# Fitting a nanobody to a putative dihydrofolate synthetase

A protein surface built from helices and loops mixes hydrocarbon side chains with charged groups and exposed backbone. A binder must cover the oily parts without burying polar groups that have no partner. Here the target is the putative dihydrofolate synthetase fol3 from leotiomyceta, possibly one domain of it, and the binder is a 125-residue nanobody. Every structure and binding effect described is computed rather than measured.

Target: MIELGLARVGQLLKHTPLPWRAIHVAGTNGKGSICAAAAQMLHRAGIPHGRFTSPHLVDRWDCISINEQPVAESVFREVEHLVQGRNEREGINATEFELLTATAFELFTRAQIEIGVIETGMGGRLDATNVLQQPLVTVICKIGLDHQAFLGDTIEKIAFEKAGILKPGVPCVVEGTNSPSVIEMETLW

Starting nanobody: QVQLVESGGGLVQAGGSLRLACIASGRTFDPQYLAWFRQAPGKEREFVAAISIYTGETYYGESVKGRFTISRDNAKNTVYLQMNRLKPEDTAVYFCAASRTSRKDTRPPEDYDFWGQGTQVTVSS

Predicted structure:
């Protein structure tokens, strides 16, 4: 049985400093649009930034951008090999998404970005991207039914999982069209 | 220590082409940008072209845009400058440079940490 959690991605990144700060985005719908808008504002401001989005469109490195340009294939493969080597050497048994997440974060550190715009893959609380400890801001987009076998069969259960990206002392922005119970849940913490 | 070594310079007639290469070597070399600058006698060093290591995005000086192409060999620590439709005004010593800064502006020479010794390009009319 494969255990869900943050231990595997944490181990992949244990020697990788994460000096950049994150705009961390979870939700069912609208994550990509919010990430694009945030990244465009950073781009216009001239702030070195990375963007890590949902599954690739054509190639795996499509989901990783620096200053709104995709990382070069050769650079991605070099860092991917390094991360895959850690996985094998230490017997981590990371998932494909955990490997991709670790590769993205390593690339962002090496590229010396200042801010990362980070989209969750699934849920939030146990998503690999939730290895981030102190984001600049967390964003909860529209919550709906998604991934019910893993996140739960109600809006409230799914909202709980996605609320797991919230951190004490970190500002939170919640989509205003969510139901009152979802908004109350995301703002209580 | 980081070393940048240029090659490929020489004499060429106006309208001709030339390809410069810059080989980078050194322990823990992790640049953000590789670039070409040039300096004609009695003039200040001029930005020619730059390439982002992480994205491959390229930047060009206005006087060379459309005629020169910067590229990088992924399998080697080599950056190239393909120079087409050369003019006598392109006569200069061409320097390879590397920057470790993530700043967006790639044009100021003071943002480059490492420099090669240069290679002479002479374009006869």

Numbering is sequential along each chain, not by an antibody scheme. Swaps are always in the binder, whose recognition loops are CDR1, CDR2 and CDR3. Each design is compared with the reference, the best so far. The first reference is the starting nanobody, which has no reliable placement on the target.

## Design 1

Binder Q32, in CDR1, has no established contacts. Should Q to L at position 32 be considered a gain-of-binding variant?

Prediction: No, it loses binding, and the swap is dropped. Replacing the amide with hydrocarbon leaves the placement uncertain, so contacts cannot explain the loss.

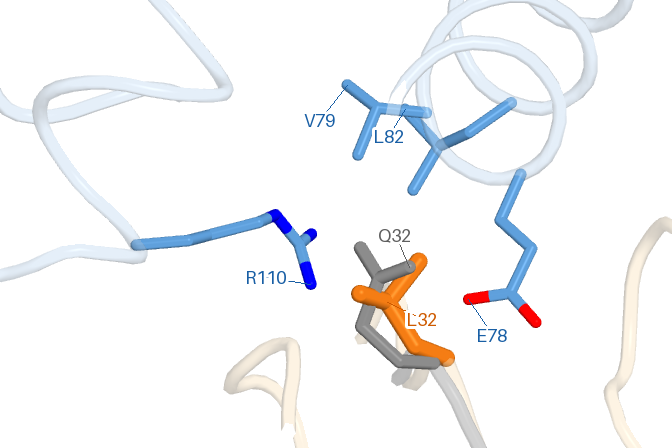
Q to L at position 32 near target E78, V79, L82 and R110, with the old binder laid onto the new pose (old side chain gray, new orange, target residues blue). Each close-up shows one of several predicted models, with close polar atoms joined by dashes; the description keeps to bonds found in a majority of the models.

## Design 2

Is binding gained or reduced with Q to T at position 32, a shorter polar replacement?

Prediction: Reduced, so Q32 stays. Again there is no dependable pose to interpret.

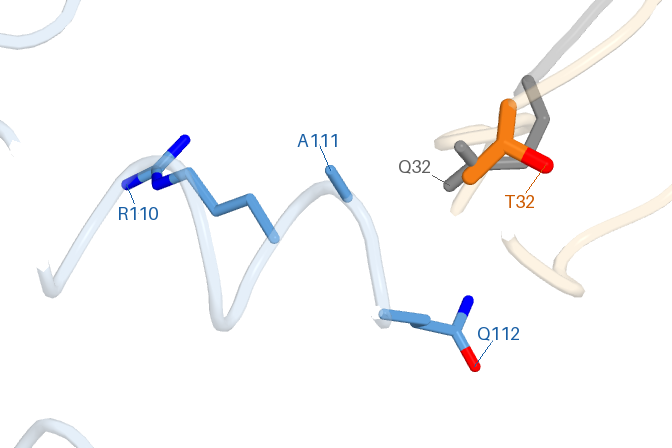
Q to T at position 32, with target R110, A111 and Q112.

## Design 3

Binder Y54 and E57, in CDR2, have no known partners. Will Y to I at position 54 and E to H at position 57 let the binder engage the target more strongly?

Prediction: No, less strongly, and neither is kept. Giving up an aromatic ring and a negative charge does not settle the pose.

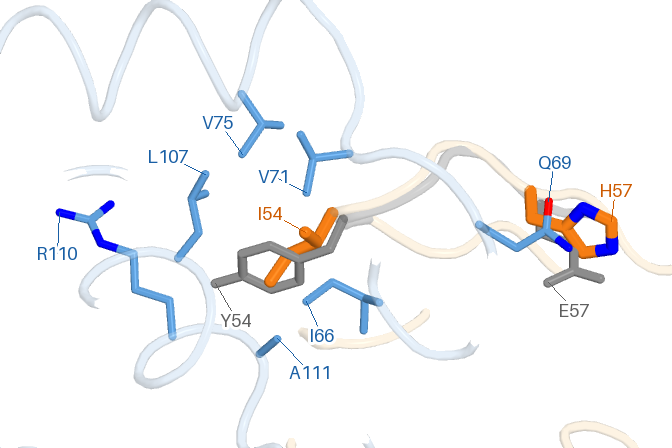
Y to I at position 54 and E to H at position 57, with target I66, Q69, V75 and L107.

## Design 4

Three swaps span the loops, all at residues without established contacts: D to G at position 30, Y to L at position 54 and S to A at position 102. Should this be considered a gain-of-binding variant?

Prediction: No, it loses binding and is set aside. The placement stays uncertain, and no single swap can be blamed.

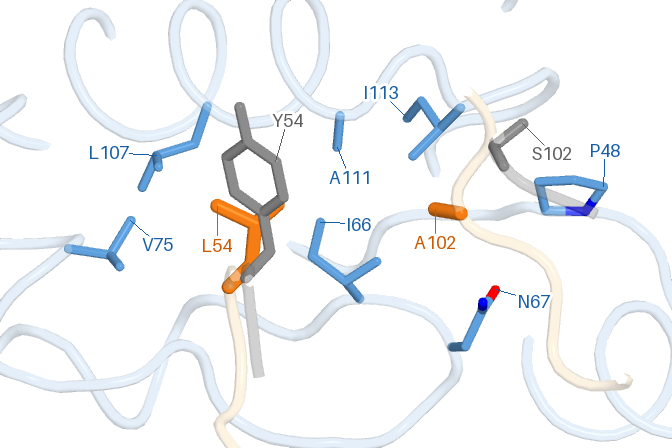
Y to L at position 54 and S to A at position 102, with target P48, I66, V75 and L107.

## Design 5

Is binding gained or reduced with Y to S at position 54, which keeps a hydroxyl but removes the ring?

Prediction: Reduced, so Y54 stays. This lone swap hints that bulk is useful here, though no reliable pose shows why.

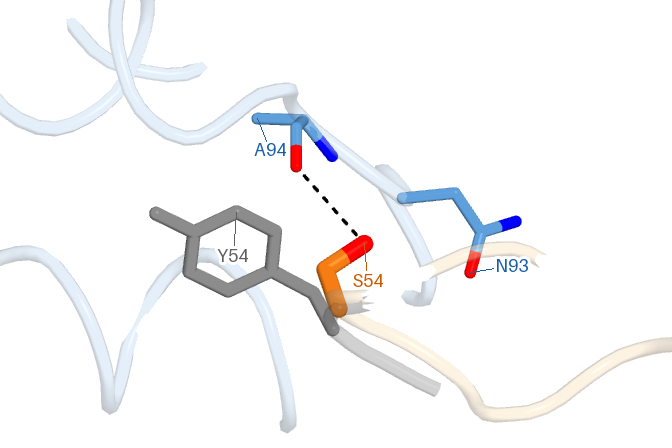
Y to S at position 54 near target N93 and A94, with the old binder laid onto the new pose.

## Design 6

The reference still has no defined interface. Will Y to W at position 54, G to F at position 56 and S to P at position 102 let it engage the target more strongly?

Prediction: Yes, more strongly, and this becomes the reference. Binder W54 lies against target I66, V75, L107, R110 and A111, and its backbone hydrogen-bonds to that of target A72. Binder F56 covers target A72 and V75, while P102 in CDR3 meets target P48. The rings plausibly bury a nonpolar patch, but the three swaps share the credit.

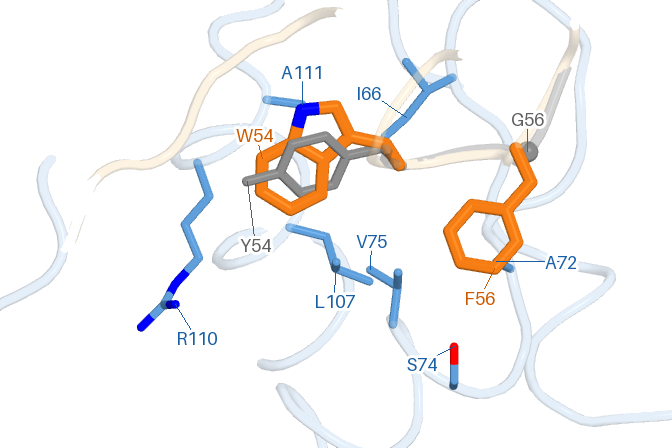
Y to W at position 54 and G to F at position 56, with target I66, A72, V75, L107, R110 and A111.

## Design 7

Binder I53, in CDR2, only grazes target V75. Should I to V at position 53 be considered a gain-of-binding variant?

Prediction: Yes, it gains binding and is the new reference. V53 also just brushes target V75. Elsewhere, binder Q32 gains a hydrogen bond to the backbone of target R110, and binder K104 shifts from target H43 to G46. The benefit may be indirect, through how the loops sit.

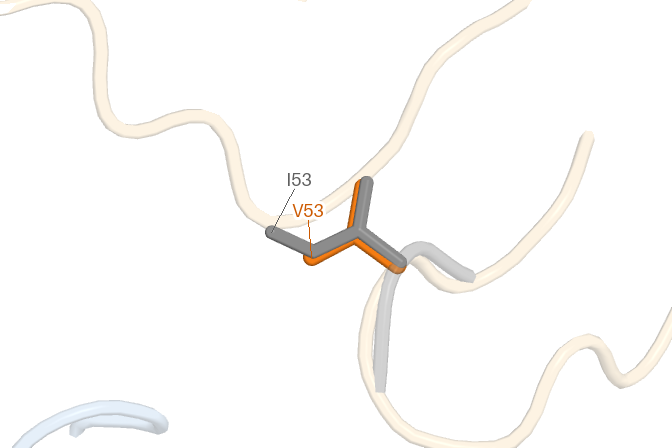
I to V at position 53, with no target residue close enough to draw.

## Design 8

Besides its hydrogen bond, binder Q32 touches target A111 and Q112; binder E57 rests on target Q69. Is binding gained or reduced with Q to L at position 32 and E to D at position 57?

Prediction: Sharply reduced, and both are dropped. The pose becomes unreliable. Leucine's side chain cannot form the hydrogen bond, and the shorter aspartate may fall short of Q69; either could matter.

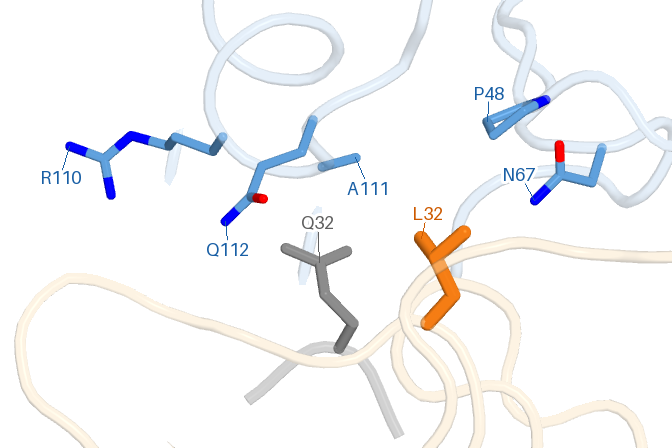
Q to L at position 32, with target R110, A111 and Q112.

## Design 9

Neither binder D30 in CDR1 nor S52 in CDR2 makes a lasting contact. Will D to S at position 30 and S to F at position 52 let the binder engage the target more strongly?

Prediction: Yes, much more strongly, and both enter the reference. F52 settles against target I66, while S30 stays out of contact. Extra nonpolar burial is the likelier explanation, although removing the charge may contribute.

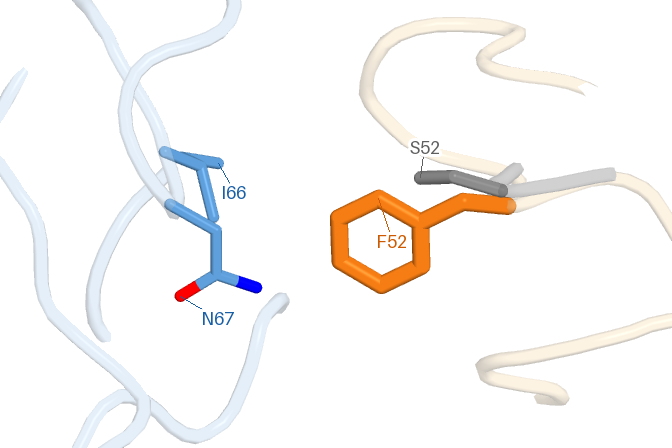
S to F at position 52, with target I66 and N67.

## Design 10

Binder T106, in CDR3, has no stable partner on the target. Should T to V at position 106 be considered a gain-of-binding variant?

Prediction: No, binding is about neutral, and T106 stays. Valine finds no partner either, which probably explains why trading hydroxyl for methyl matters little.

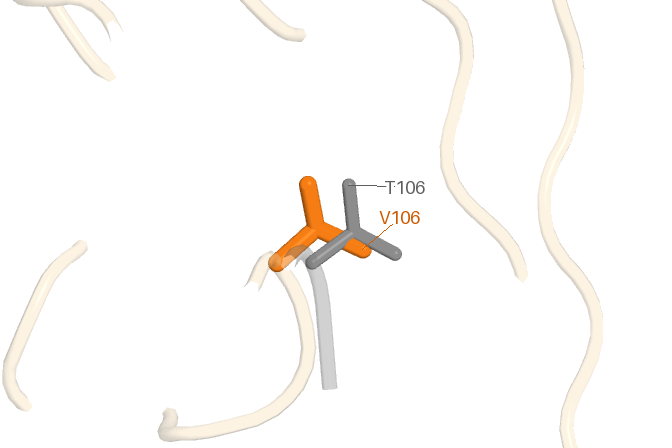
T to V at position 106, with no target residue near enough to draw.

## Design 11

Binder E57 touches target Q69, and the backbone of binder R100, in CDR3, hydrogen-bonds to target Q112. Is binding gained or reduced with E to Y at position 57 and R to G at position 100?

Prediction: Reduced, so the reference stands. Both contacts survive, and binder T55 gains a hydrogen bond to target Q69, but binder Q32 loses touch with target Q112. Glycine may loosen CDR3; the contacts alone do not settle the cause.

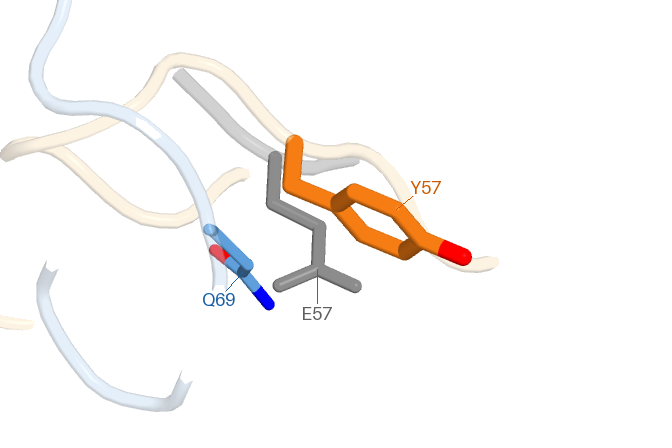
E to Y at position 57, with target Q69.

## Design 12

Binder W54 covers the nonpolar patch, T55 touches target Q69 and P70, and E57 touches target Q69. Will W to R at position 54, T to F at position 55 and E to A at position 57 let the binder engage the target more strongly?

Prediction: No, far less strongly, and none is kept. No dependable pose remains. Arginine would put a positive charge among hydrocarbons and beside target R110, a plausible cost, though the other swaps may also hurt.

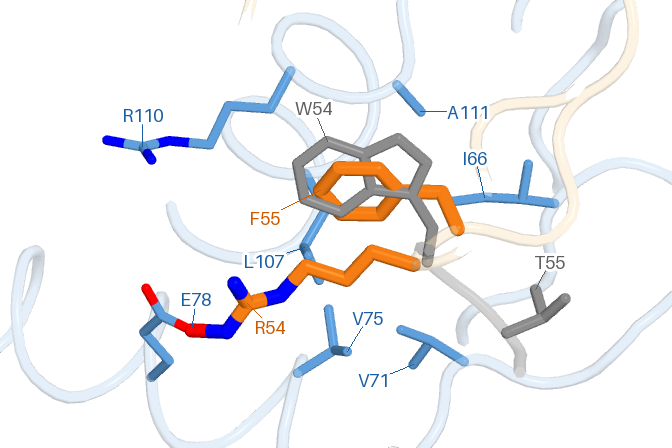
W to R at position 54 and T to F at position 55, with target I66, V75, L107 and R110.

## Design 13

Binder T55 lies along target Q69 and P70, and F56 covers target A72 and V75. Should T to V at position 55 with F to I at position 56 be considered a gain-of-binding variant?

Prediction: No, it loses much of its binding and is discarded. The placement turns uncertain. Both replacements are nonpolar, so the site may require the ring's shape, the threonine hydroxyl, or both.

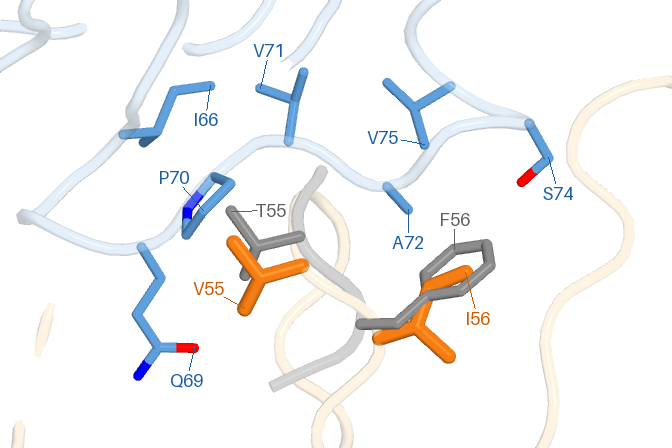
T to V at position 55 and F to I at position 56, with target Q69, P70, A72 and V75.

## Design 14

Binder F52 rests on target I66, near those same T55 and F56 contacts. Is binding gained or reduced with F to T at position 52, T to L at position 55 and F to V at position 56?

Prediction: Greatly reduced, and all are dropped. The pose is again unreliable, perhaps because removing two rings leaves too little nonpolar cover.

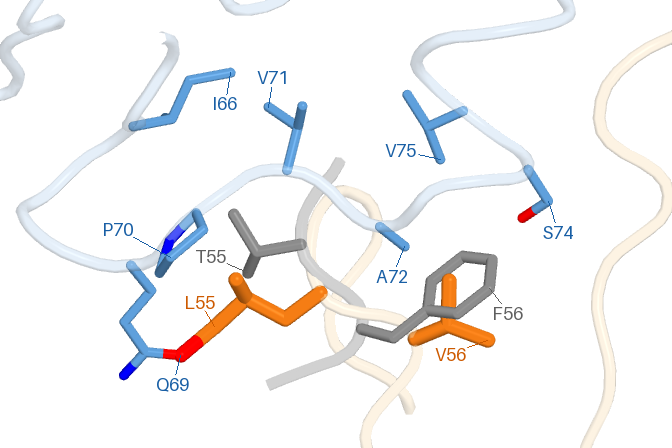
T to L at position 55 and F to V at position 56, with target Q69, P70, A72 and V75.

## Design 15

Binder F52 contacts target I66, and P102 touches target P48 and Q112. Will F to Q at position 52 and P to T at position 102 let the binder engage the target more strongly?

Prediction: No, far less strongly; the reference stands. Q52 makes no lasting contact, and T102 keeps only target P48. Binder Q32 moves its hydrogen bond from the backbone of target R110 to that of A111 and loses its packing on A111 and Q112. Losing either ring may let the binder slip.

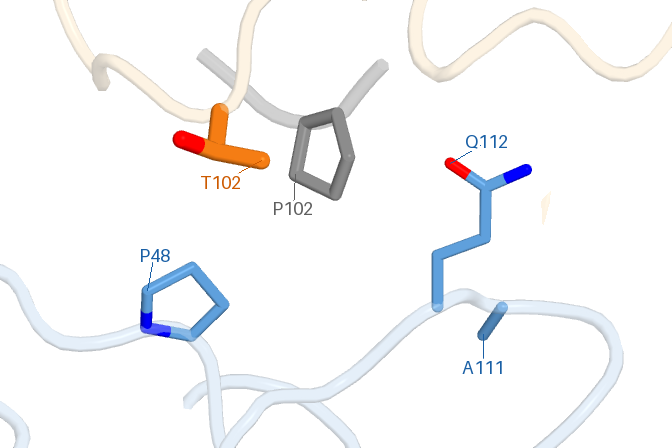
P to T at position 102, with target P48, A111 and Q112.

## Design 16

Binder F52 and E57 touch target I66 and Q69, respectively. Should F to S at position 52 with E to M at position 57 be considered a gain-of-binding variant?

Prediction: No, it loses binding heavily and is discarded. M57 still reaches target Q69, but S52 loses I66, and binder Q32 shifts as in design 15. The loss of F52, common to both designs, is the likely cause, though it is never tested alone.

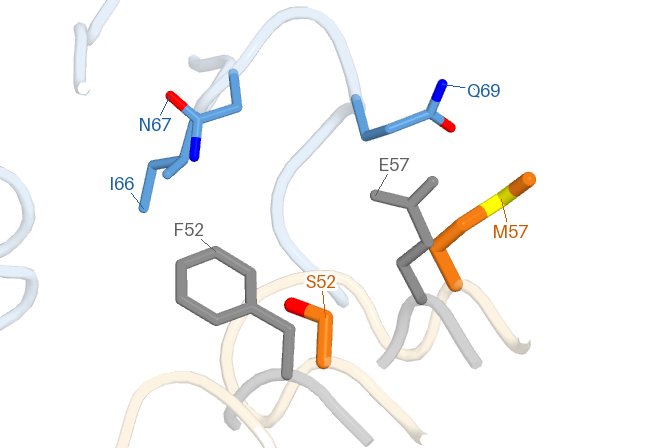
E to M at position 57 and F to S at position 52, with target I66, N67 and Q69.

## Design 17

Binder W54 spans target I66, V75, L107, R110 and A111, while T101 in CDR3 skims target Q112. Is binding gained or reduced with W to F at position 54 and T to S at position 101?

Prediction: Gained, and both join the reference. F54 gives up target V75 and L107 but keeps the rest, including the backbone bond to A72. S101 has no steady partner, and binder R103 gains a salt bridge with target E114. The smaller side chains may let the loops seat better; their separate effects are unknown.

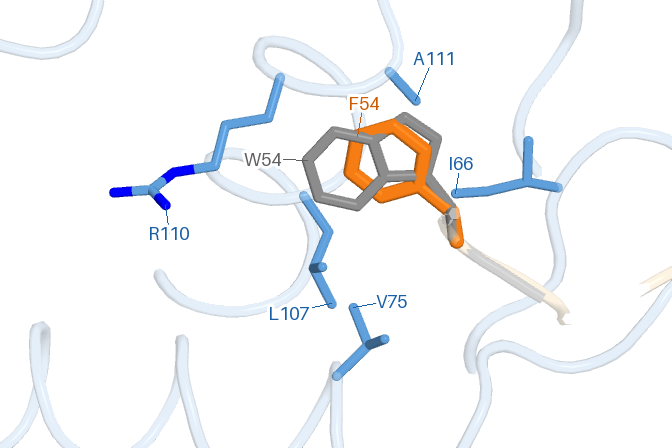
W to F at position 54, with target I66, V75, L107, R110 and A111.

## Design 18

Binder Q32 bonds to the backbone of target R110, F56 covers target A72 and V75, and R103 touches target P48 and pairs with E114. Will Q to F at position 32, F to L at position 56 and R to T at position 103 let the binder engage the target more strongly?

Prediction: No, far less strongly, and none is kept. F32 still touches target A111 and Q112 but lacks the hydrogen bond, L56 retains only A72, and T103 only P48. Binder R100 loses its bond to target Q112, and P102 leaves target P48. A new hydrogen bond from binder N74 to target S74 apparently cannot offset these losses.

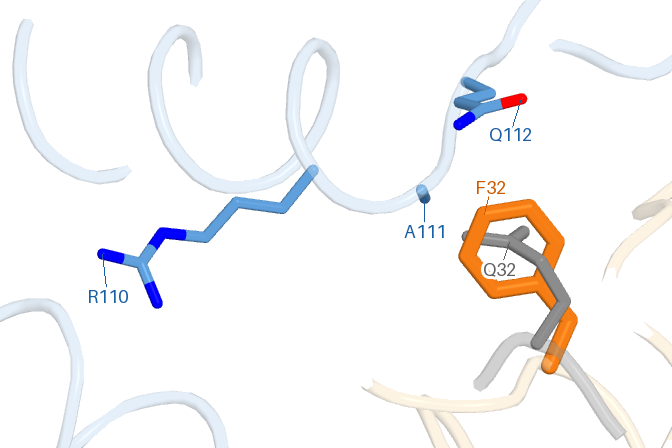
Q to F at position 32, with target R110, A111 and Q112.

## What this target wants

Design 17 is the best overall, with a confidently modelled interface and far better predicted binding than the start. It carries the swaps S30, F52, V53, F54, F56, S101 and P102.

Final nanobody: QVQLVESGGGLVQAGGSLRLACIASGRTFSPQYLAWFRQAPGKEREFVAAIFVFTFETYYGESVKGRFTISRDNAKNTVYLQMNRLKPEDTAVYFCAASRSPRKDTRPPEDYDFWGQGTQVTVSS

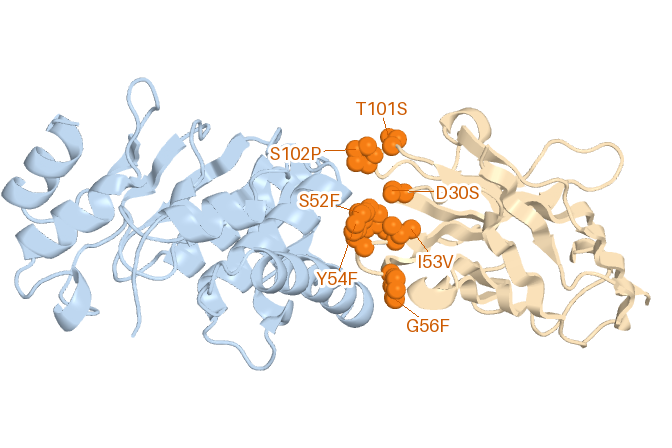
The final complex, with the target pale blue, the binder pale orange and side chains that differ from the start as orange spheres.

The predictions favor an aromatic CDR2: F52 on target I66, F or W at position 54 against target I66, R110 and A111, and F56 over target A72 and V75. Between the rings, they favor valine over isoleucine at position 53.

Around this core, they favor keeping binder Q32 to hydrogen-bond with the backbone of target R110, and T55 and E57 along target Q69. In CDR3, the favored arrangement has the R100 backbone bonded to target Q112, P102 against target P48 and Q112, R103 paired with target E114, and K104 on target N67.

They disfavor small or polar residues at position 52, aliphatic, small or charged ones at 54, aliphatic ones at 56, and nonpolar replacements at 32 and 55. Most of this evidence comes from combined swaps, so it supports the overall pattern more firmly than any single choice.